# Side-chain swaps in a minibinder against a MarR-family regulator

The starting design is a 91-residue minibinder that lays helices 1 and 3 across the strands and adjoining loops of its target, a MarR-family DNA-binding transcriptional regulator from Actinomycetes.

Target: MSRMTTPLRDELRRLRIELRILNDAVAAEVGLNPRDLDILDVIDREGPCTPSTLAERTGYRRATLTSVINRLHRDGWIVRRTAPDDGRSSILASTARFDEIRALYAPADDIDSAISQKYNEQQRATIAQALSLVTSHLRGLSEGTVPPEKQGP

Starting design: MSEESRLENQKVLGSGLKILREHGGGEGKPPFSPEDIEEIKKELKKMSTKDLKFAYKIFSLLAEDLSKVGYNVTNLKIFVDLLKEEIEKRQ

Co-folded model of the target and the binder:
């Protein structure tokens, strides 16, 4: 026995690596840098948000997010709605242009088919719950360890 | 507008978006269930009338903007209707 790692931890590390490589390729294809795609994905996945909640969620400084938001808005990836009487109060949401990104991930939909062929509904629900537990713990760790200033690449 | 008013508006936006997010108000989510709607109503009752009116105004405009760009606004429109209902109850 040369090493004592759990199969789950090893597969999570492999998953992280493969997801990063895929996301970098998708970002390049649509003309976004990887950070801008990551922020756009949070906006699309989690629904309408404010710049403040986005900063809290992602750990990026407000100034960095302002630049990203301006690029995403300029290029039609997001809408920004401001209050009529308060130009600082705004809501951000993705647009239907995000479908270009979804289409680039469409080959990964074969993953659902492969899993469904091997695991029944109850087993798939258990797998989803386990992944949800993992993501919840990771979110707790990032929120507890994020430095006051997050540096980009 | 004063700095205090701007900070309160940002808190109202954050609270409204948190309610939407917690009940599945994002793109591609199923319509709110009756249970979701009852929980949302409980949260709206905690808001002042001034805050409800501000939320109604901006979320109504957001729903219009997103509908024009192909966003599915079903849940956002339900949320807007619930805001309107609560405001009307207080009149």
């Amino acid at each position: 026995m040369s090493r004592m790692t759990t199969p789950l931890r090893d597969e999570l590390r492999r998953l992280r690596i493969e997801l990063r490589i895929l996301n970098d390729a998708v970002a390049a294809e649509v003309g976004l840098n990887p950070r801008d795609l990551d922020i756009l994905d949070v906006i699309d996945r989690e629904g309408p948000c404010t710049p403040s909640t986005l900063a809290e969620r992602t750990g990026y400084r407000r100034a960095t997010l302002t630049s990203v938001i301006n690029r995403l808005h300029r290029d039609g990836w997001i809408v920004r709605r401001t209050a009529p009487d308060d130009g600082r109060s705004s809501i951000l949401a993705s647009t239907a242009r995000f479908d270009e990104i979804r289409a680039l991930y469409a080959p990964a939909d074969d993953i659902d088919s492969a899993i469904s062929q091997k695991y029944n509904e109850q087993q798939r629900a258990t797998i989803a719950q386990a992944l949800s537990l993992v993501t919840s713990h990771l979110r707790g760790l990032s929120e507890g360890t994020v430095p006051p200033e997050k540096q980009g690449p | 507008m004063s700095e205090e008013s701007r900070l309160e508006n940002q808190k109202v936006l954050g609270s409204g978006l948190k309610i939407l997010r917690e009940h599945g108000g994002g793109e591609g989510k199923p319509p709110f269930s009756p249970e979701d709607i009852e929980e949302i109503k409980k949260e709206l009752k905690k808001m002042s009338t001034k805050d409800l009116k501000f939320a109604y105004k901006i979320f109504s405009l957001l729903a219009e903007d997103l509908s024009k760009v192909g966003y599915n606004v079903t849940n956002l429109k339900i949320f807007v209707d619930l805001l309107k209902e609560e405001i009307e109850k207080r009149q």

Both helices touch target Ile91, and the binder's N-terminal end lies beside the target loop carrying Asp86 and Arg88. The structures, and the effect of each swap on binding, are computed rather than measured. Each trial modifies the parent, the best design so far, and only a predicted improvement is carried forward.

## 1. R6V/L61R

R6V/L61R is predicted to bind worse. In the parent, binder Arg6 sits near the like charge of target Arg88, while Leu61 on helix 3 rests against target Arg81 and Pro84. The variant cannot be placed reliably. A new positive charge beside Arg81 may be unfavorable, but the two swaps are not tested separately.

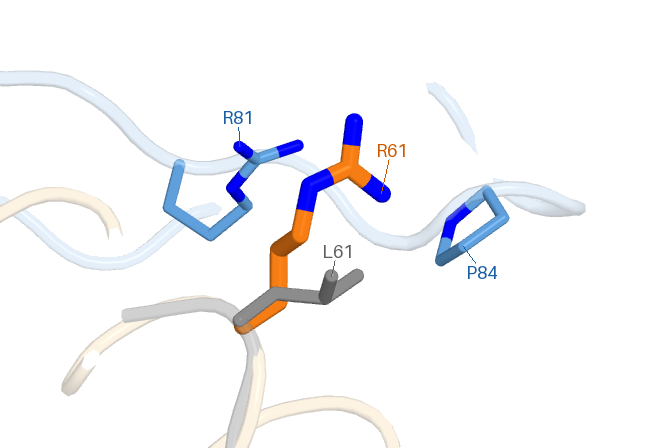
L61R laid onto the parent's pose near target Arg81 and Pro84, with the old side chain gray, the new one orange and target residues blue. Throughout, dashed lines are the polar contacts of just the one model drawn; only those that persist from model to model count as bonds in the text.

## 2. I58M

I58M is predicted to bind better and becomes the parent. On helix 3, Ile58 touches target Ala83 and Ile91; methionine keeps both and also reaches Arg81 and Thr82. Its longer, flexible chain probably follows the strand more closely. Elsewhere, binder Tyr71 gains a hydrogen bond to the backbone of target Ser94, while binder Lys57 loses its salt bridge to target Asp85.

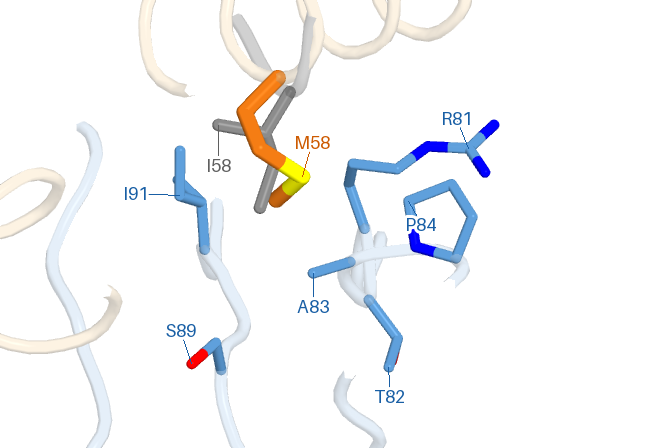
I58M with target Arg81, Thr82, Ala83 and Ile91.

## 3. R21P

With R21P, predicted binding is worse. Arg21 on helix 1 donates a hydrogen bond to the backbone of target Pro48, whereas proline makes no lasting contact. Proline has no donor to offer and tends to disrupt helices, and either could contribute.

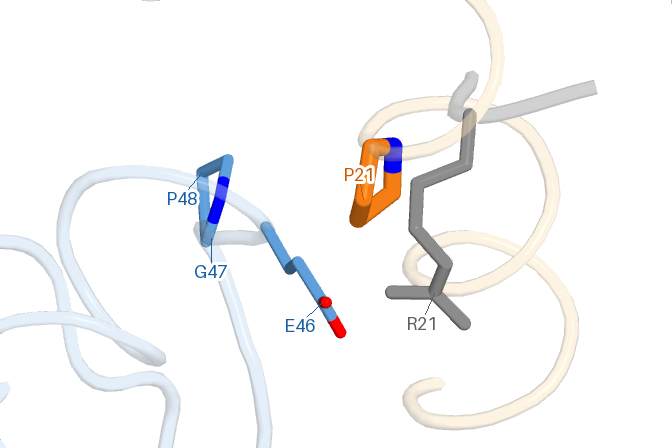
R21P beside target Glu46, Gly47 and Pro48.

## 4. F54H/F59H

F54H/F59H is predicted to bind far worse. The parent's Phe54 and Phe59, both on helix 3, lean on target Ala83 and Ile91 respectively. No dependable arrangement emerges for the variant. Smaller, more polar rings probably suit these nonpolar partners poorly, though the loss cannot be assigned to either swap.

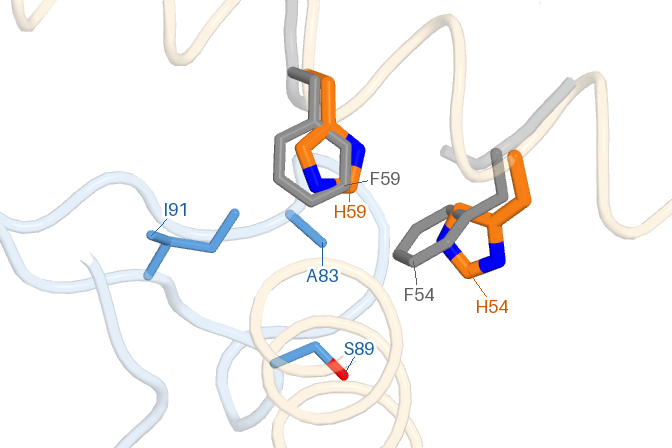
F54H/F59H laid onto the parent's pose, with target Ala83, Ser89 and Ile91.

## 5. L13Q

Modelled binding is far worse with L13Q. Leu13 on helix 1 nestles against target Ser89, Ser90 and Ile91, where a loop runs into a strand. With glutamine, the binder's placement is uncertain. The two side chains are similar in size, which suggests that leucine's hydrophobic character matters.

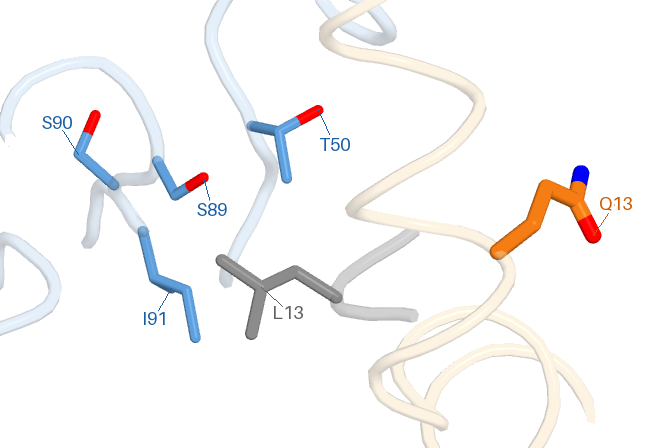
L13Q on the parent's pose, near target Thr50, Ser89, Ser90 and Ile91.

## 6. L13H

L13H is also expected to bind far worse. No trustworthy complex shows what replaces leucine's contacts with target Ser89, Ser90 and Ile91. A flat, polar ring plausibly matches this spot in neither shape nor chemistry.

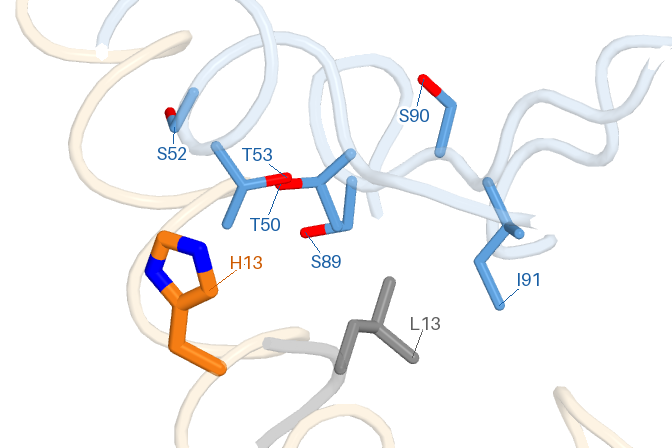
L13H on the parent's pose, among target Thr50, Ser52, Thr53 and Ser89 to Ile91.

## 7. N9S

N9S is predicted to bind worse. On helix 1, asparagine and serine alike only graze target Asp86 and Ser89, so the local contacts do not explain the result. The cost may be indirect: binder Met1 and Arg6 lose contact with target Asp85 and Asp86 respectively, although binder Lys57 regains its salt bridge.

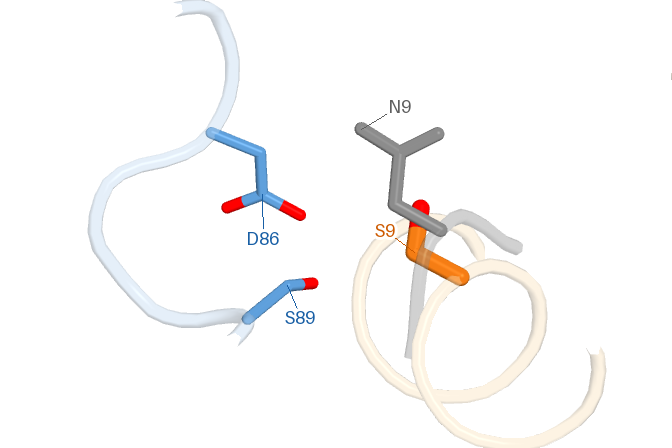
N9S next to target Asp86 and Ser89.

## 8. R6E/D65E

For R6E/D65E, the prediction is far worse binding. The parent's Arg6 lies against target Asp86, and its Asp65 on helix 3 forms a salt bridge with target Arg81. The variant has no well-defined placement. Glu6 might be repelled by Asp86, or the longer Glu65 might misalign the bridge; this trial cannot distinguish them.

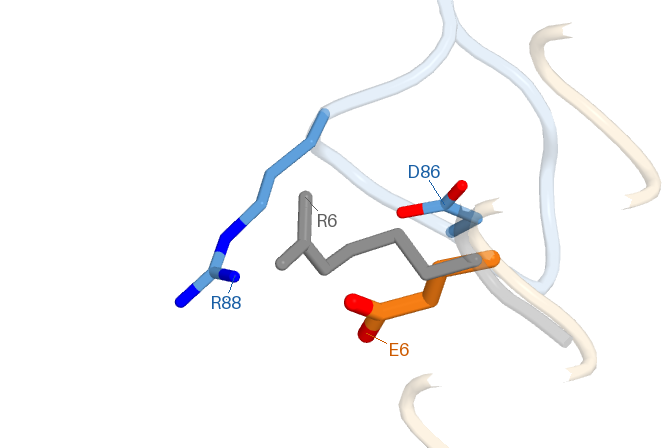
R6E with target Asp86 and Arg88.

## 9. L66Y

L66Y is predicted to bind far worse. Leu66 on helix 3 touches target Ala93, and the tyrosine variant yields no convincing complex. There may be too little room against the strand for a large, rigid ring.

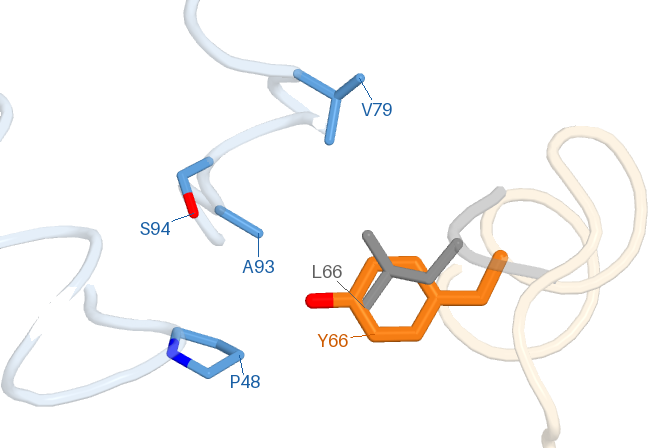
L66Y near target Pro48, Val79, Ala93 and Ser94.

## 10. L13Y

L13Y leaves predicted binding far worse. Leucine's fit against target Ser89, Ser90 and Ile91 gives way to an unresolved binding mode. Tyrosine offers ample nonpolar surface, so its bulk or its hydroxyl may be the obstacle.

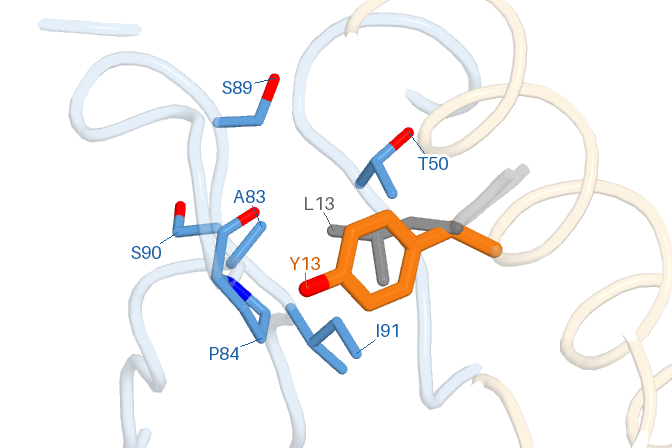
L13Y with target Thr50, Ala83, Pro84 and Ser89 to Ile91.

## 11. Y71Q

Y71Q is predicted to bind far better and joins I58M in the parent. In the loop after helix 3, Tyr71 hydrogen-bonds to the backbone of target Ser94 and Thr95 while pressing on both and on Ala96. Glutamine keeps the hydrogen bonds without that packing, and binder Leu66 gains contact with target Val79. A slimmer side chain may satisfy the backbone while letting helix 3 settle.

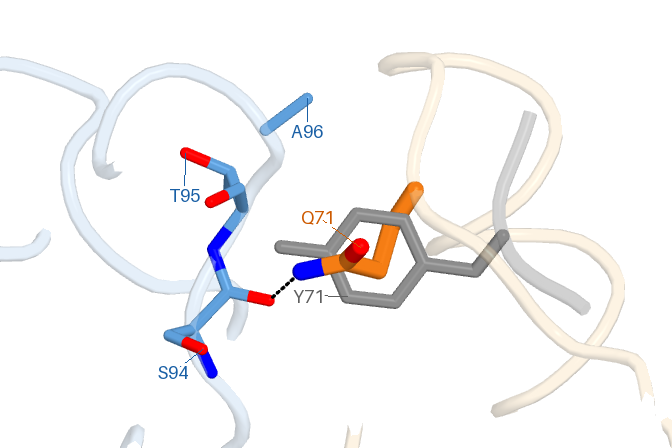
Y71Q beside target Ser94, Thr95 and Ala96.

## 12. L17W

With L17W, the design is expected to bind far worse. Leu17 on helix 1 touches target Pro48, Cys49 and Ile91. Tryptophan leaves Ile91 and spreads along target Glu46 to Cys49, hydrogen-bonding to the backbone of Glu46 and Pro48. These added contacts do not explain the drop; perhaps the large ring seats the helix awkwardly.

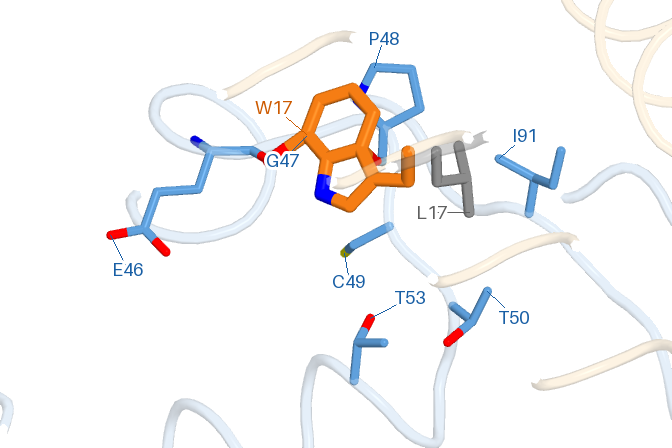
L17W with target Glu46 to Thr50, Thr53 and Ile91.

## 13. R6S/L17V

R6S/L17V is predicted to bind better, and both swaps enter the parent. Binder Ser6 hydrogen-bonds to target Asp86, which arginine simply rested against. Binder Val17 keeps target Pro48 and Cys49 and trades Ile91 for Thr50 and Thr53. Binder Gln10 also gains contact with target Arg88 and Ser89, and binder Lys18 forms a salt bridge with target Glu56. Smaller side chains may let helix 1 sit closer, but the credit belongs to the pair.

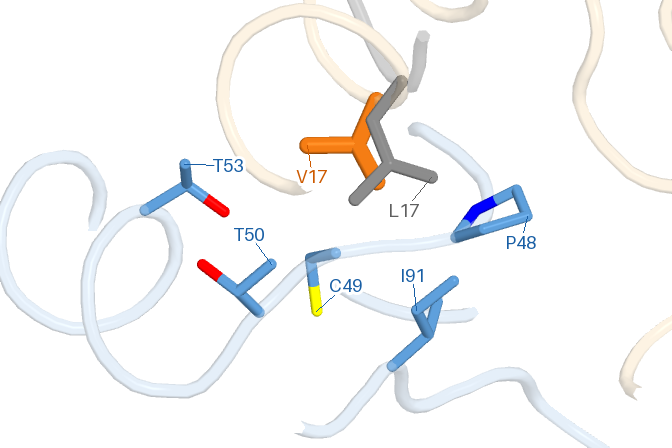
L17V among target Pro48, Cys49, Thr50, Thr53 and Ile91.

## 14. L13E

Predicted binding is far worse for L13E. Glutamate gives up leucine's hold on target Ser89, Ser90 and Ile91 and finds no stable partner, while binder Met1 and Asn9 lose target Asp86. Burying a charge is costly, which could loosen this end of helix 1.

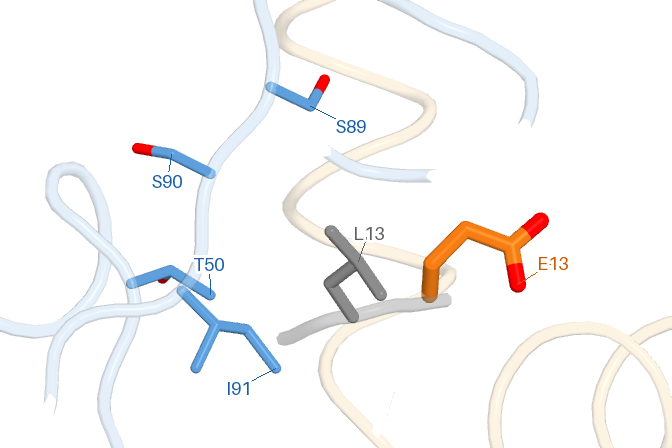
L13E near target Thr50, Ser89, Ser90 and Ile91.

## 15. K29R

K29R is predicted to bind about as well as the parent, which keeps Lys29. Either side chain in this binder loop puts a positive charge near target Arg45, so the electrostatics probably change little.

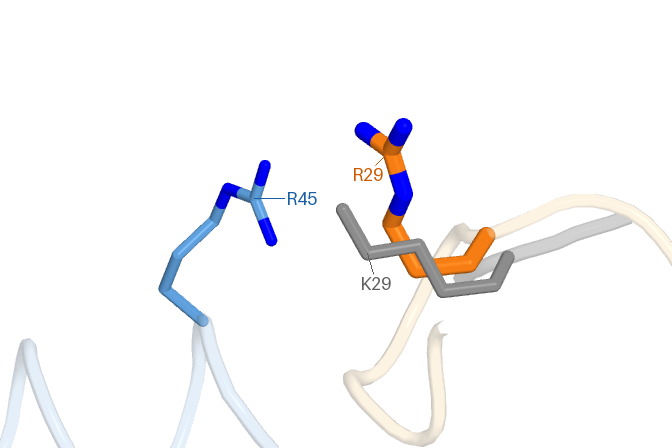
K29R beside target Arg45.

## 16. M58F

M58F is predicted to bind far worse. Phenylalanine retains methionine's contacts with target Arg81, Thr82, Ala83 and Ile91 and adds Ser90, while binder Lys57 loses target Pro84. The contacts hardly account for so large a fall. Since methionine also outperforms isoleucine, the site may favor a flexible, unbranched chain.

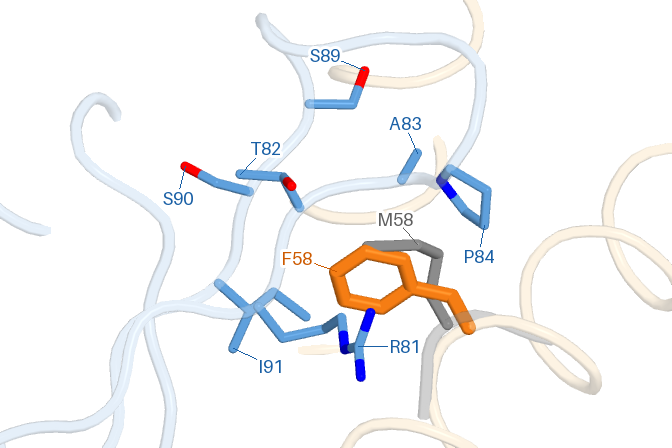
M58F with target Arg81 to Pro84 and Ser89 to Ile91.

## 17. L66Q

L66Q leaves predicted binding essentially unchanged, and the parent keeps Leu66. Glutamine stays on target Ala93, loses Val79 and hydrogen-bonds to the Ser94 backbone. Meanwhile, binder Val69 picks up Val79, and binder Gln71 moves its bond from the backbone of Ser94 to the side chain. These exchanges may cancel, suggesting that size matters more than polarity here.

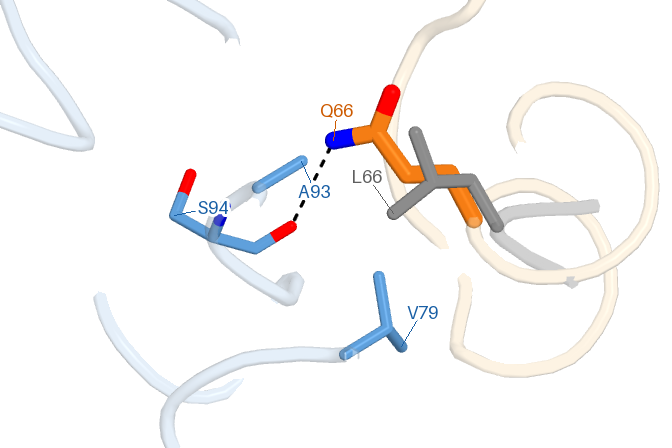
L66Q next to target Val79, Ala93 and Ser94.

## The best design and what the target wants

The best design comes from trial 13. It carries R6S/L17V/I58M/Y71Q and is predicted to bind far better than the start, with a confidently modelled interface.

Final design: MSEESSLENQKVLGSGVKILREHGGGEGKPPFSPEDIEEIKKELKKMSTKDLKFAYKMFSLLAEDLSKVGQNVTNLKIFVDLLKEEIEKRQ

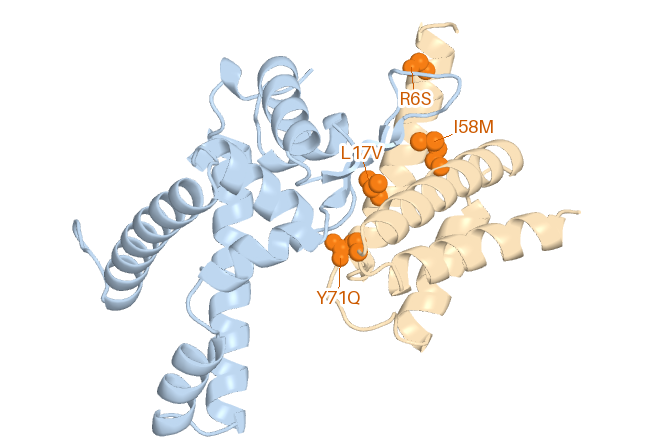
The final complex, with the target pale blue, the binder pale orange and the R6S/L17V/I58M/Y71Q side chains as orange spheres.

The predictions favor a hydrophobic core around target Ile91 and Ala83, supplied by binder Leu13, Phe54, Met58, Phe59 and Leu62. Leucine is preferred to every replacement tried at position 13, and flexible methionine does best at 58. At the edge, binder position 71 favors a slim hydrogen-bonding side chain facing the backbone of target Ser94 and Thr95.

On helix 1, small Ser6 and Val17 are favored as a pair. Polar contacts surround the core: binder Ser6 and Asn9 bond to target Asp86, while binder Lys18, Arg21, Glu27 and Asp65 pair with target Glu56, Glu46, Arg102 and Arg81 respectively.

In the binder, the predictions argue against polar or charged residues at 13, aromatic rings at 13, 17, 58 or 66, proline at 21, serine at 9, and histidines at 54 and 59 together. Arginine at 29 and glutamine at 66 are tolerated. On this surface, a larger side chain that touches more of the target can still be predicted to bind far worse.